# Fitting a nanobody to a BrnT family toxin

The target, a BrnT family toxin from Actinomycetota (or possibly one domain of it), presents a chemically mixed site. Its strands carry valines, leucines and a tyrosine among charged and polar residues, and a helical stretch adds two arginines. A nanobody has to cover the greasy surface without stripping water from polar groups that it cannot pair.

Target sequence: MVQIHRRVHERHPELDAGDVEAAWENYRFAAVRVPGEQEMRTGYDPHGRYIEMVGVLLADGVWLIYHAMTPPSKKTLKEIESARRRGY

Starting nanobody: ELQLVESGGGLVQAGGSLTVSCAASGRISDDRYWGWSRQAPGKERELVAGILLGIVTYYADSVKGRFTISRDNAKNTLYLQMNSLKPEDTAMYYCAAAEDEGGPLDDVNAMDYWGQGTQVTVSG

Backbone model:
């Protein structure tokens, strides 16, 4: 189960919850921030936008996606490049 | 620039309790990660607790069950209630906040704003 926090659309009106959920579920890259608690993902939404997302795993097993932006930040792109060099 | 000022540190006996506070010079939105780190003599700074979205909390394993983080948005103040204190909890306690909302919740290097610290000393 995935929930998109309302602040995502409030901060980024171009991103609807359905678009972010689709990008999260069909991600291209994922990185664990905190094992069992927090994950970053990037993926494409149904409109072809490349979306950076961060989610936290709630106690009930639901992922709460509270950060999403398009395109991904330079920091996120550097993280992806660095992970690829390590074979991830 | 966001400024963070800690207070409430002091000397406490092992097994005791203490609350430290962090006043922020401006509003810190709920989606910005705001937390507490500590640095004991001769050790590296470690993040011990953080709060995000008002409902998501992180605690280091060493303090889980003993420490409670909370914030009061009306006062722009972050609290750390420390119970069952141990001599190993003796450290300078620093308030910190992240500029970027997506960084790892357990990583001091993800924090961008820092206070000057308040000393907590646990004797016995």
């Amino acid at each position: 189960m995935v929930q998109i926090h309302r602040r995502v659309h409030e901060r980024h009106p171009e991103l609807d919850a359905g678009d972010v959920e689709a990008a999260w579920e069909n991600y291209r890259f994922a990185a664990v921030r905190v094992p069992g608690e927090q994950e970053m993902r990037t993926g494409y939404d149904p409109h072809g936008r490349y979306i950076e997302m961060v989610g936290v795993l709630l106690a009930d097993g639901v992922w709460l996606i509270y950060h999403a932006m398009t395109p991904p930040s330079k920091k996120t792109l550097k993280e992806i490049e660095s992970a690829r060099r390590r074979g991830y | 620039e966001l400024q963070l000022v800690e207070s409430g540190g002091g000397l406490v006996q092992a097994g005791g309790s203490l609350t430290v506070s962090c006043a922020a010079s401006g509003r810190i939105s709920d989606d910005r990660y705001w937390g507490w780190s500590r640095q004991a003599p001769g050790k590296e700074r470690e993040l011990v607790a953080g709060i995000l979205l008002g409902i998501v909390t992180y605690y280091a394993d060493s303090v889980k069950g003993r420490f409670t983080i909370s914030r009061d948005n009306a006062k722009n103040t972050l609290y750390l209630q420390m119970n069952s204190l141990k001599p190993e909890d003796t450290a300078m306690y620093y308030c910190a906040a992240a500029e970027d909302e997506g960084g790892p919740l357990d990583d001091v290097n993800a924090m961008d704003y820092w206070g000057q610290g308040t000393q907590v000393t646990v004797s016995g």

The structures and the effects on binding are all computed predictions, and none is measured. Residues are numbered sequentially along each chain, without an antibody numbering scheme. Every change is made in the binder, and each step builds on the running best and is compared with it.

## Step 1: L53→I / E101→P / G102→Q

In CDR2, L53 rests against target H5 and Y66. In CDR3, E101 forms a salt bridge with target R7 and a hydrogen bond to H67, while the G102 backbone bonds to target R33.

The variant is predicted to bind better and becomes the running best. I53 keeps the same partners, P101 lies against target Y66 and makes a backbone hydrogen bond to it, and Q102 takes over the bond to target H67. Binder L52 also gains target V56. Proline may steady the loop enough to outweigh the lost salt bridge, but no single change can be credited.

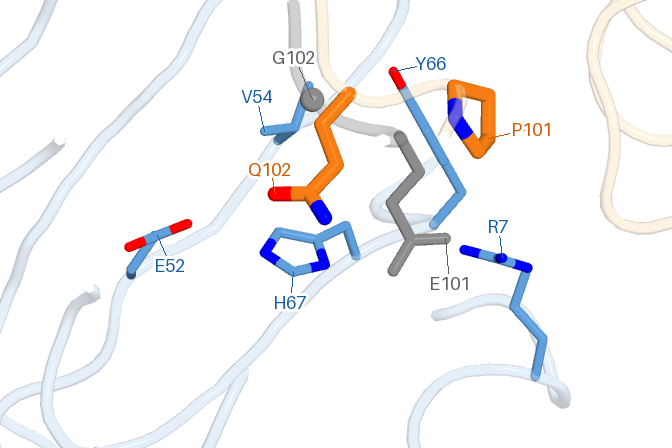
E101→P / G102→Q near target R7, Y66 and H67, with old side chains in gray, new ones in orange and target residues in blue. Here and below, any dashes link polar atoms that lie close in one sampled model; the description keeps to bonds found in a majority of the models.

## Step 2: Q102→A

Q102 touches target H67 and hydrogen-bonds to it. Alanine leaves only a methyl group.

Predicted affinity increases, and A102 is carried forward. It still touches target H67, and its backbone recovers the bond to target R33. A compact side chain probably fits here more easily than long, flexible glutamine.

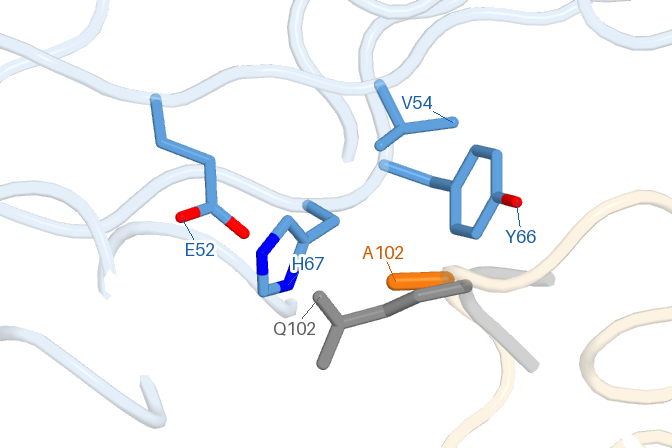
Q102→A beside target V54, Y66 and H67.

## Step 3: A102→Y / P104→W

Aromatic rings replace A102, which contacts target R33 and H67, and P104, which leans on target R33.

Predicted binding is much weaker, so the running best stands. Y102 hydrogen-bonds to target R33 and T76 and touches V54, H67 and K75, while W104 meets target R33 and E79. These added contacts do not explain the loss. Two large rings may strain the loop, or it may miss the stiffness of proline.

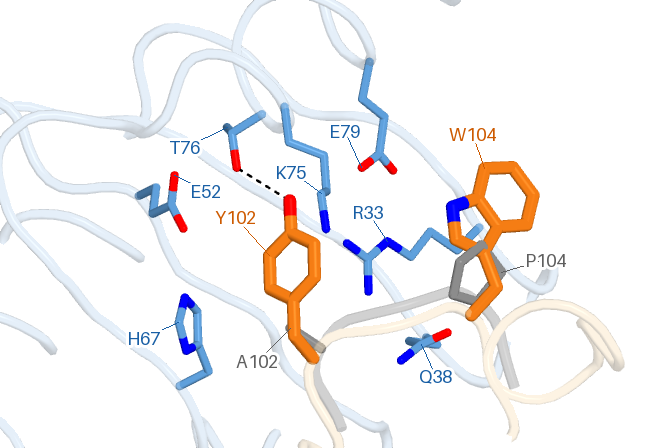
A102→Y / P104→W among target R33, H67, K75, T76 and E79.

## Step 4: D31→I / P104→L

D31, in CDR1, makes salt bridges with target R7 and R11, and P104 sits against target R33. Both become branched hydrocarbons.

Computed binding goes down sharply, and neither change is kept. The complex is too uncertain for its contacts to be read. Isoleucine cannot balance the arginines' charge, which is a plausible cause, though the loss of proline could also contribute.

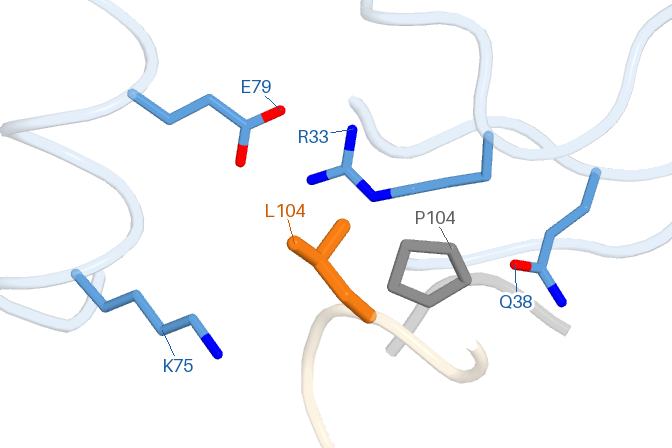
P104→L with target R33, Q38, K75 and E79.

## Step 5: A102→T / D106→N

A102 touches target H67 and bonds through its backbone to R33. Further along CDR3, D106 lies against target V34.

Predicted binding is stronger, making this the running best. T102 keeps alanine's contacts and adds target V54, N106 stays on target V34, and binder V56 gains target L58. Threonine's branch may fill a small gap, and a neutral amide may be easier to place beside valine than a charged carboxylate. Either change or both could be responsible.

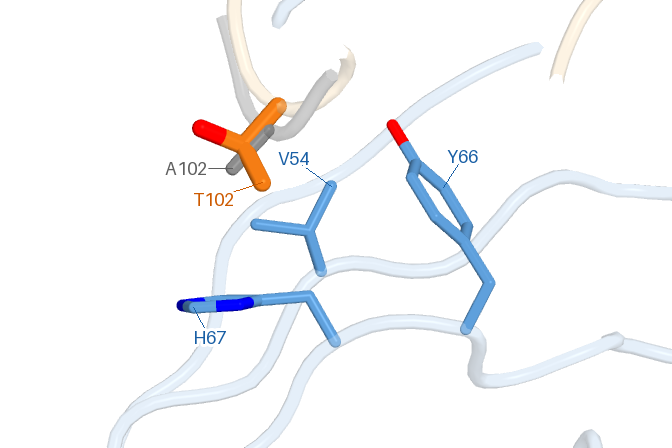
A102→T beside target V54, Y66 and H67.

## Step 6: Y58→E

Binder Y58, in CDR2, rests against target E37. Glutamate replaces its ring with an acidic chain.

This variant is predicted to bind far worse, and tyrosine stays. E58 still touches target E37, bringing two negative charges together, and the salt bridge from binder framework residue K64 to that glutamate disappears. Repulsion is the likely reason.

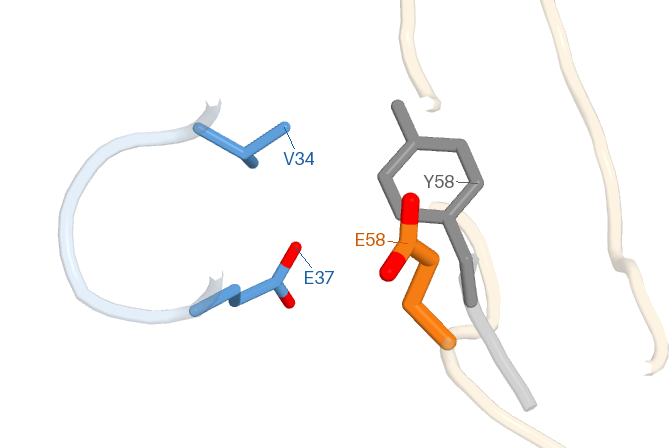
Y58→E near target V34 and E37.

## Step 7: L105→I / N106→F

L105 lies against target Q38 and makes a backbone hydrogen bond to it. N106 contacts target V34.

Predicted affinity decreases steeply, and the pair is dropped. I105 keeps the backbone bond but shifts its packing to target V34, while F106 only grazes target V34 and E37. Binder Y58 replaces binder V56 against target V56. The altered branching or the large ring may unseat this stretch of the loop.

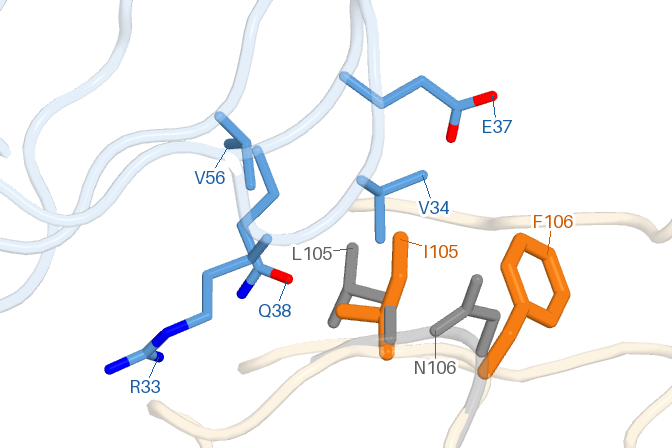
L105→I / N106→F among target V34, E37, Q38 and V56.

## Step 8: N106→V

The polar N106, which sits against target V34, becomes a nonpolar residue of similar size.

Computed binding goes down a long way, so asparagine remains. V106 still touches target V34, but in CDR2 binder L52 loses target V56 and binder V56 loses target L58. The local contact offers no explanation. Valine branches next to the backbone and may disfavor a loop shape that asparagine allows.

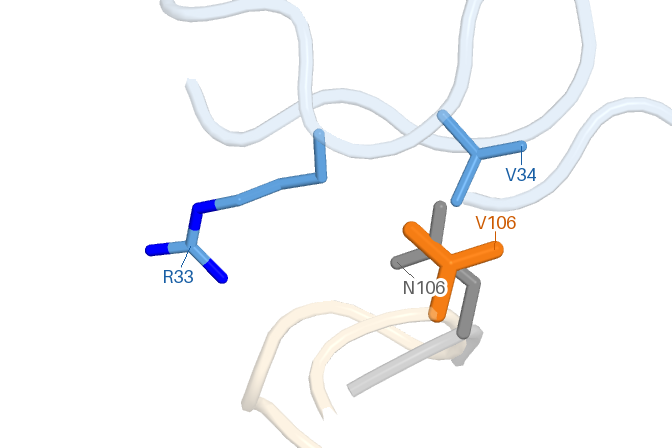
N106→V beside target R33 and V34.

## Step 9: I55→Q / V56→I / N106→V

Binder I55 just brushes target H5 and L64, binder V56 contacts target V56 and L58, and N106 meets target V34.

The combination is predicted to bind much worse and is set aside. Q55 has no stable partner, I56 touches target V56 and L64, and V106 stays on target V34. Binder D61 also comes near the like-charged target E37. Since N106→V is so costly alone, it could account for this result.

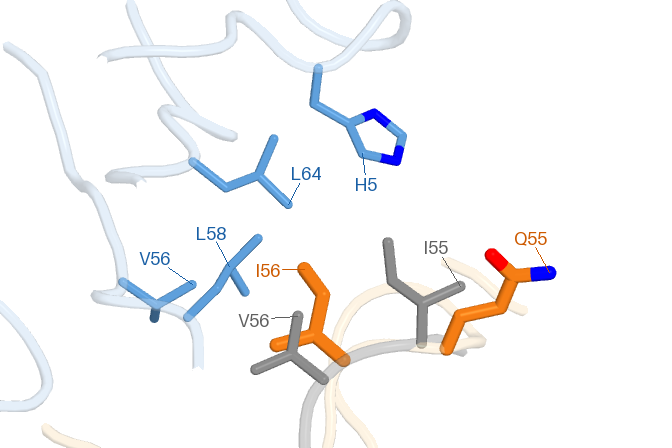
I55→Q / V56→I near target H5, V56, L58 and L64.

## Step 10: V56→I

Binder V56, lying against target V56 and L58, grows by one carbon.

Predicted binding is essentially unchanged, and the running best keeps valine. I56 trades target L58 for L64, and binder L52 loses target V56. This hydrophobic patch seems to accept either branched residue, which further implicates N106→V in step 9. It also suggests that the CDR2 contacts lost in step 8 do not explain that drop.

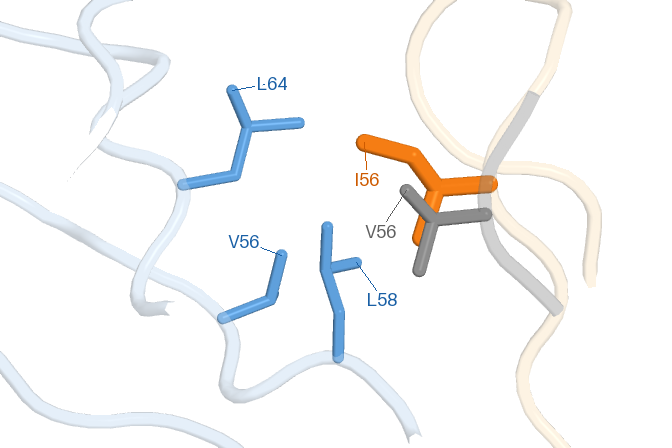
Binder V56→I against target V56, L58 and L64.

## Step 11: D31→E / P101→I / T102→G

D31 pairs with target R7 and R11, and P101 sits on target Y66. T102 touches target V54 and H67 and bonds to R33.

Predicted affinity decreases, and none of the three is kept. E31 preserves both salt bridges and I101 both contacts with target Y66, but G102 retains only the backbone bond. Lost threonine packing and a more flexible CDR3 are reasonable suspects, although the changes cannot be separated.

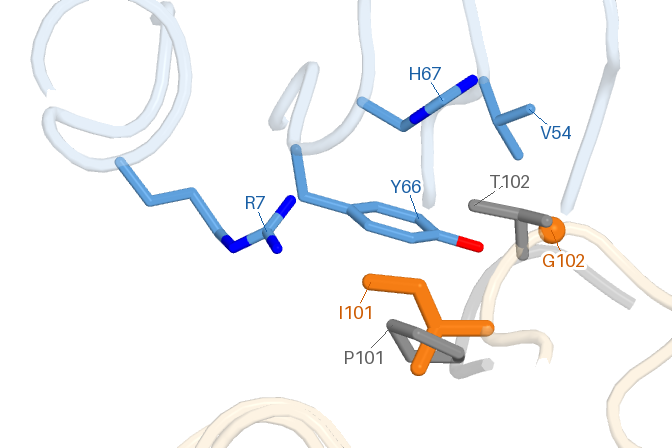
P101→I / T102→G with target R7, V54, Y66 and H67.

## Step 12: I55→H / V56→M

Binder I55 lightly touches target H5 and L64, while binder V56 rests on target V56 and L58.

The pair is predicted to bind worse and is not adopted. H55 finds no lasting contact, M56 meets target V56 and L64, and binder L52 loses target V56. A similar pattern costs nothing in step 10, so the contacts explain little. Flexible methionine may fit less snugly than a branched residue.

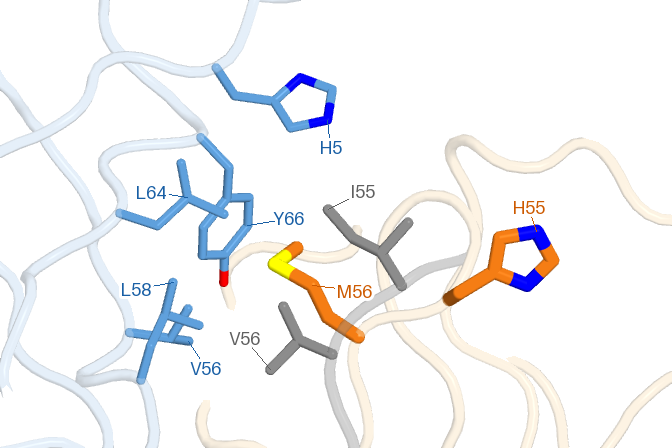
I55→H / V56→M near target H5, V56, L58 and L64.

## Step 13: L52→F / P101→D / L105→H

L52 spans target V56 and Y66. P101 and L105 lie against target Y66 and Q38 respectively, each with a backbone hydrogen bond.

Predicted binding is far weaker, leaving the running best in place. D101 and H105 keep those contacts, and D101 adds a salt bridge to target R7. However, F52 touches only target Y66, and binder V56 loses both its partners. The ring may push CDR2 off the hydrophobic patch. Whatever the cause, the new salt bridge does not compensate.

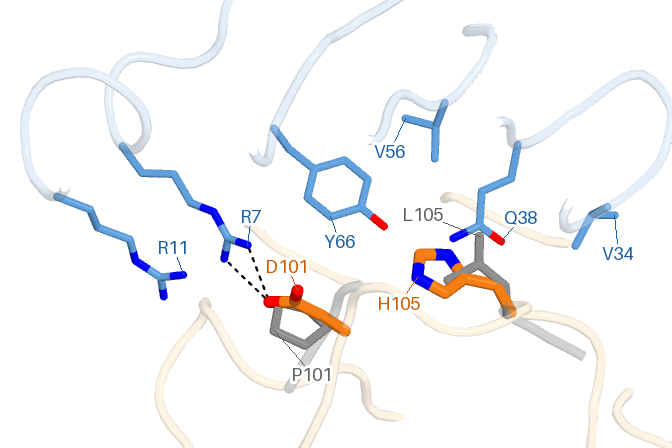
P101→D / L105→H among target R7, V34, Q38 and Y66.

## Step 14: G103→D / P104→Q

The G103 backbone hydrogen-bonds to target Q38, and P104 presses against target R33.

Computed binding goes down markedly, and both changes are discarded. D103 keeps the bond and adds a salt bridge to target K75, while Q104 touches target R33 and bonds to its backbone. Binder L52 loses target V56, but the contacts hardly account for so large a drop. Glycine permits unusual backbone angles and proline restricts them, so the original pair may favor a turn that suits the site.

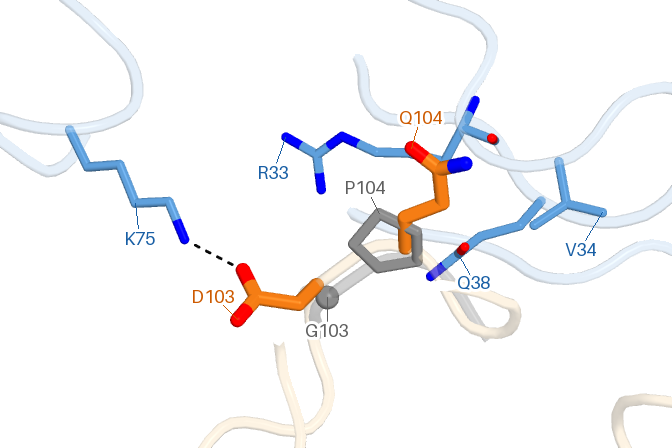
G103→D / P104→Q with target R33, Q38 and K75.

## Step 15: L52→H / I55→V / N106→Y

L52 contacts target V56 and Y66, I55 skims target H5 and L64, and N106 rests on target V34.

The variant is predicted to bind much worse and goes no further. H52 keeps only target Y66, and V55 has no consistent partner. Y106 touches target V34 and hydrogen-bonds to E37, while binder Y58 and K64 both lose that glutamate. The new tyrosine may displace them, and polar histidine may be a poor substitute for leucine.

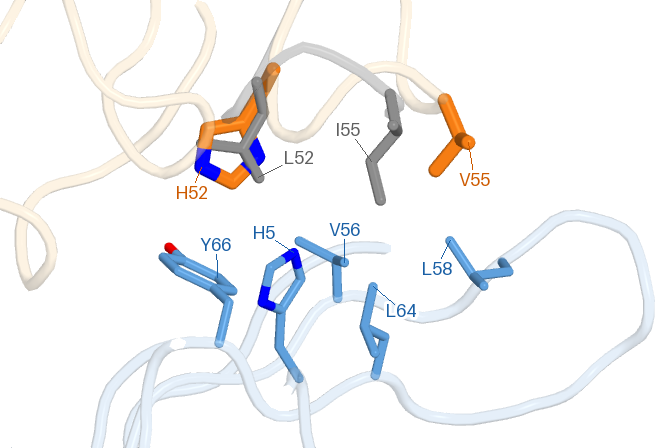
L52→H / I55→V near target H5, V56, L64 and Y66.

## Step 16: I55→M

I55 makes only glancing contact with target H5 and L64. Methionine is longer and unbranched.

Predicted affinity stays about level, and isoleucine is retained. M55 settles against target L64, but this contact, probably at the rim of the interface, appears to be worth little.

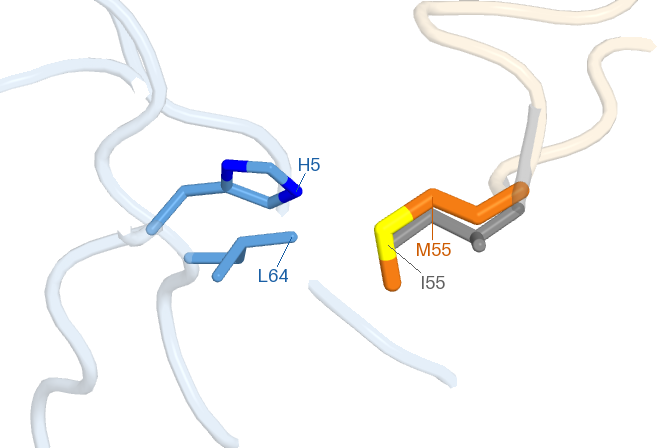
I55→M beside target H5 and L64.

## Step 17: D31→Q / L52→Y / T102→F

D31 bridges target R7 and R11, L52 covers target V56 and Y66, and T102 contacts target R33, V54 and H67.

Predicted binding is much weaker, and the running best is unchanged. No reliable arrangement of the complex emerges. Loss of the negative charge and crowding by either ring are possible causes.

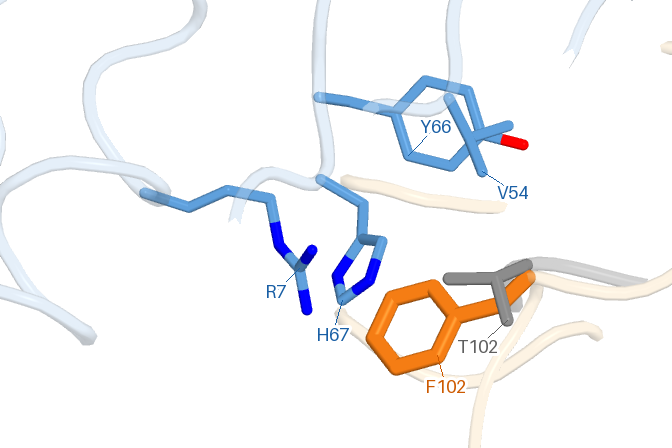
T102→F with target R7, V54, Y66 and H67.

## Step 18: I55→H

A polar ring replaces I55, which only just reaches target H5 and L64.

Computed binding holds about steady, and the change is not carried forward. H55 brushes the same two residues, although binder V56 loses target V56. Position 55 appears tolerant, which points to V56→M, alone or in combination, as the source of the loss in step 12.

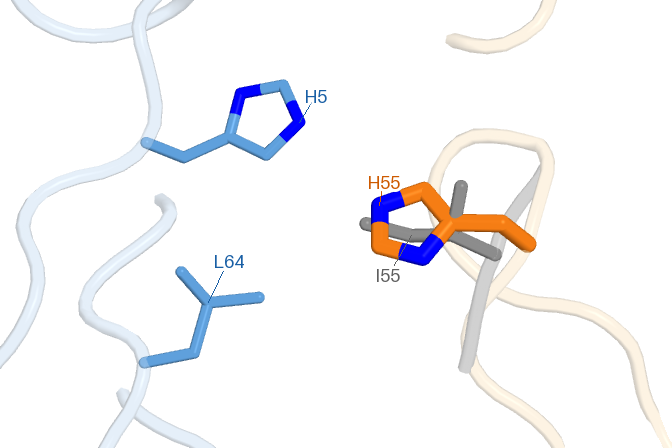
I55→H beside target H5 and L64.

## Step 19: D31→W / Y58→I / P104→Q

D31 pairs with target R7 and R11, Y58 lies against target E37, and P104 against target R33.

Predicted affinity decreases greatly, and the changes are not kept. The nanobody cannot be placed with confidence, so its new contacts are unknown. Every variant that removes the charge at position 31 shares this fate, which suggests that the salt bridges matter, though each carries other changes too.

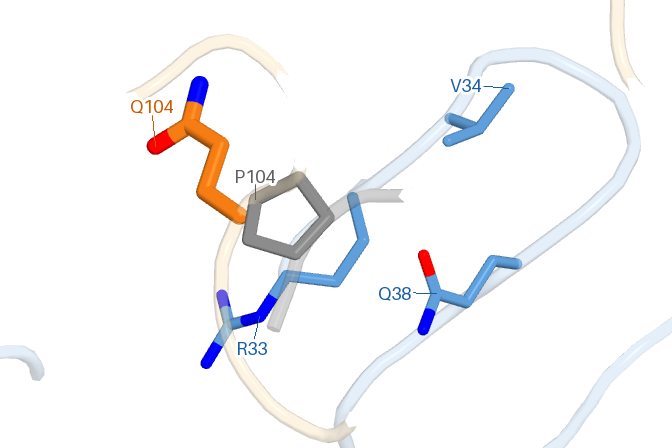
P104→Q near target R33, V34 and Q38.

## What this target wants from a binder

The overall best is the design from step 5, carrying L53→I / E101→P / G102→T / D106→N. It is predicted to bind far better than the start, and its interface is modelled with confidence.

Final nanobody: ELQLVESGGGLVQAGGSLTVSCAASGRISDDRYWGWSRQAPGKERELVAGILIGIVTYYADSVKGRFTISRDNAKNTLYLQMNSLKPEDTAMYYCAAAEDPTGPLNDVNAMDYWGQGTQVTVSG

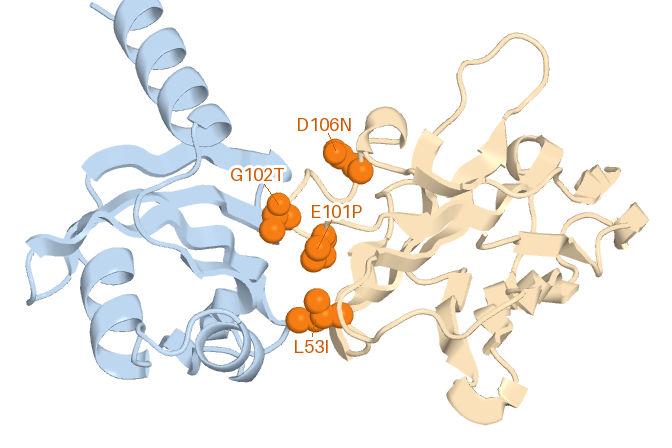
The whole final complex, with the target in pale blue, the binder in pale orange and side chains that differ from the start as orange spheres.

The predictions favor complementary charges: an acid at binder position 31 facing target R7 and R11, and binder K64 together with Y58 at target E37. In CDR2 they favor aliphatic side chains of moderate size, with L52 and I53 on target Y66 and valine or isoleucine at position 56 on target V56. Position 55 is more permissive, accepting isoleucine, methionine or histidine.

In CDR3, the predictions favor a loop whose backbone hydrogen-bonds to target Y66, R33 and Q38. The preferred version has proline at 101, compact threonine at 102, glycine and proline at 103 and 104, leucine at 105 and asparagine at 106, although several of these preferences rest on grouped changes.

The clearest things to avoid are glutamate at binder position 58 and valine at 106. Variants with aromatic rings at 52, 102, 104 or 106 also fare poorly, always alongside other changes. Extra contacts and salt bridges often accompany weaker predicted binding here, so preserving the fit of the loops appears to matter more than adding interactions.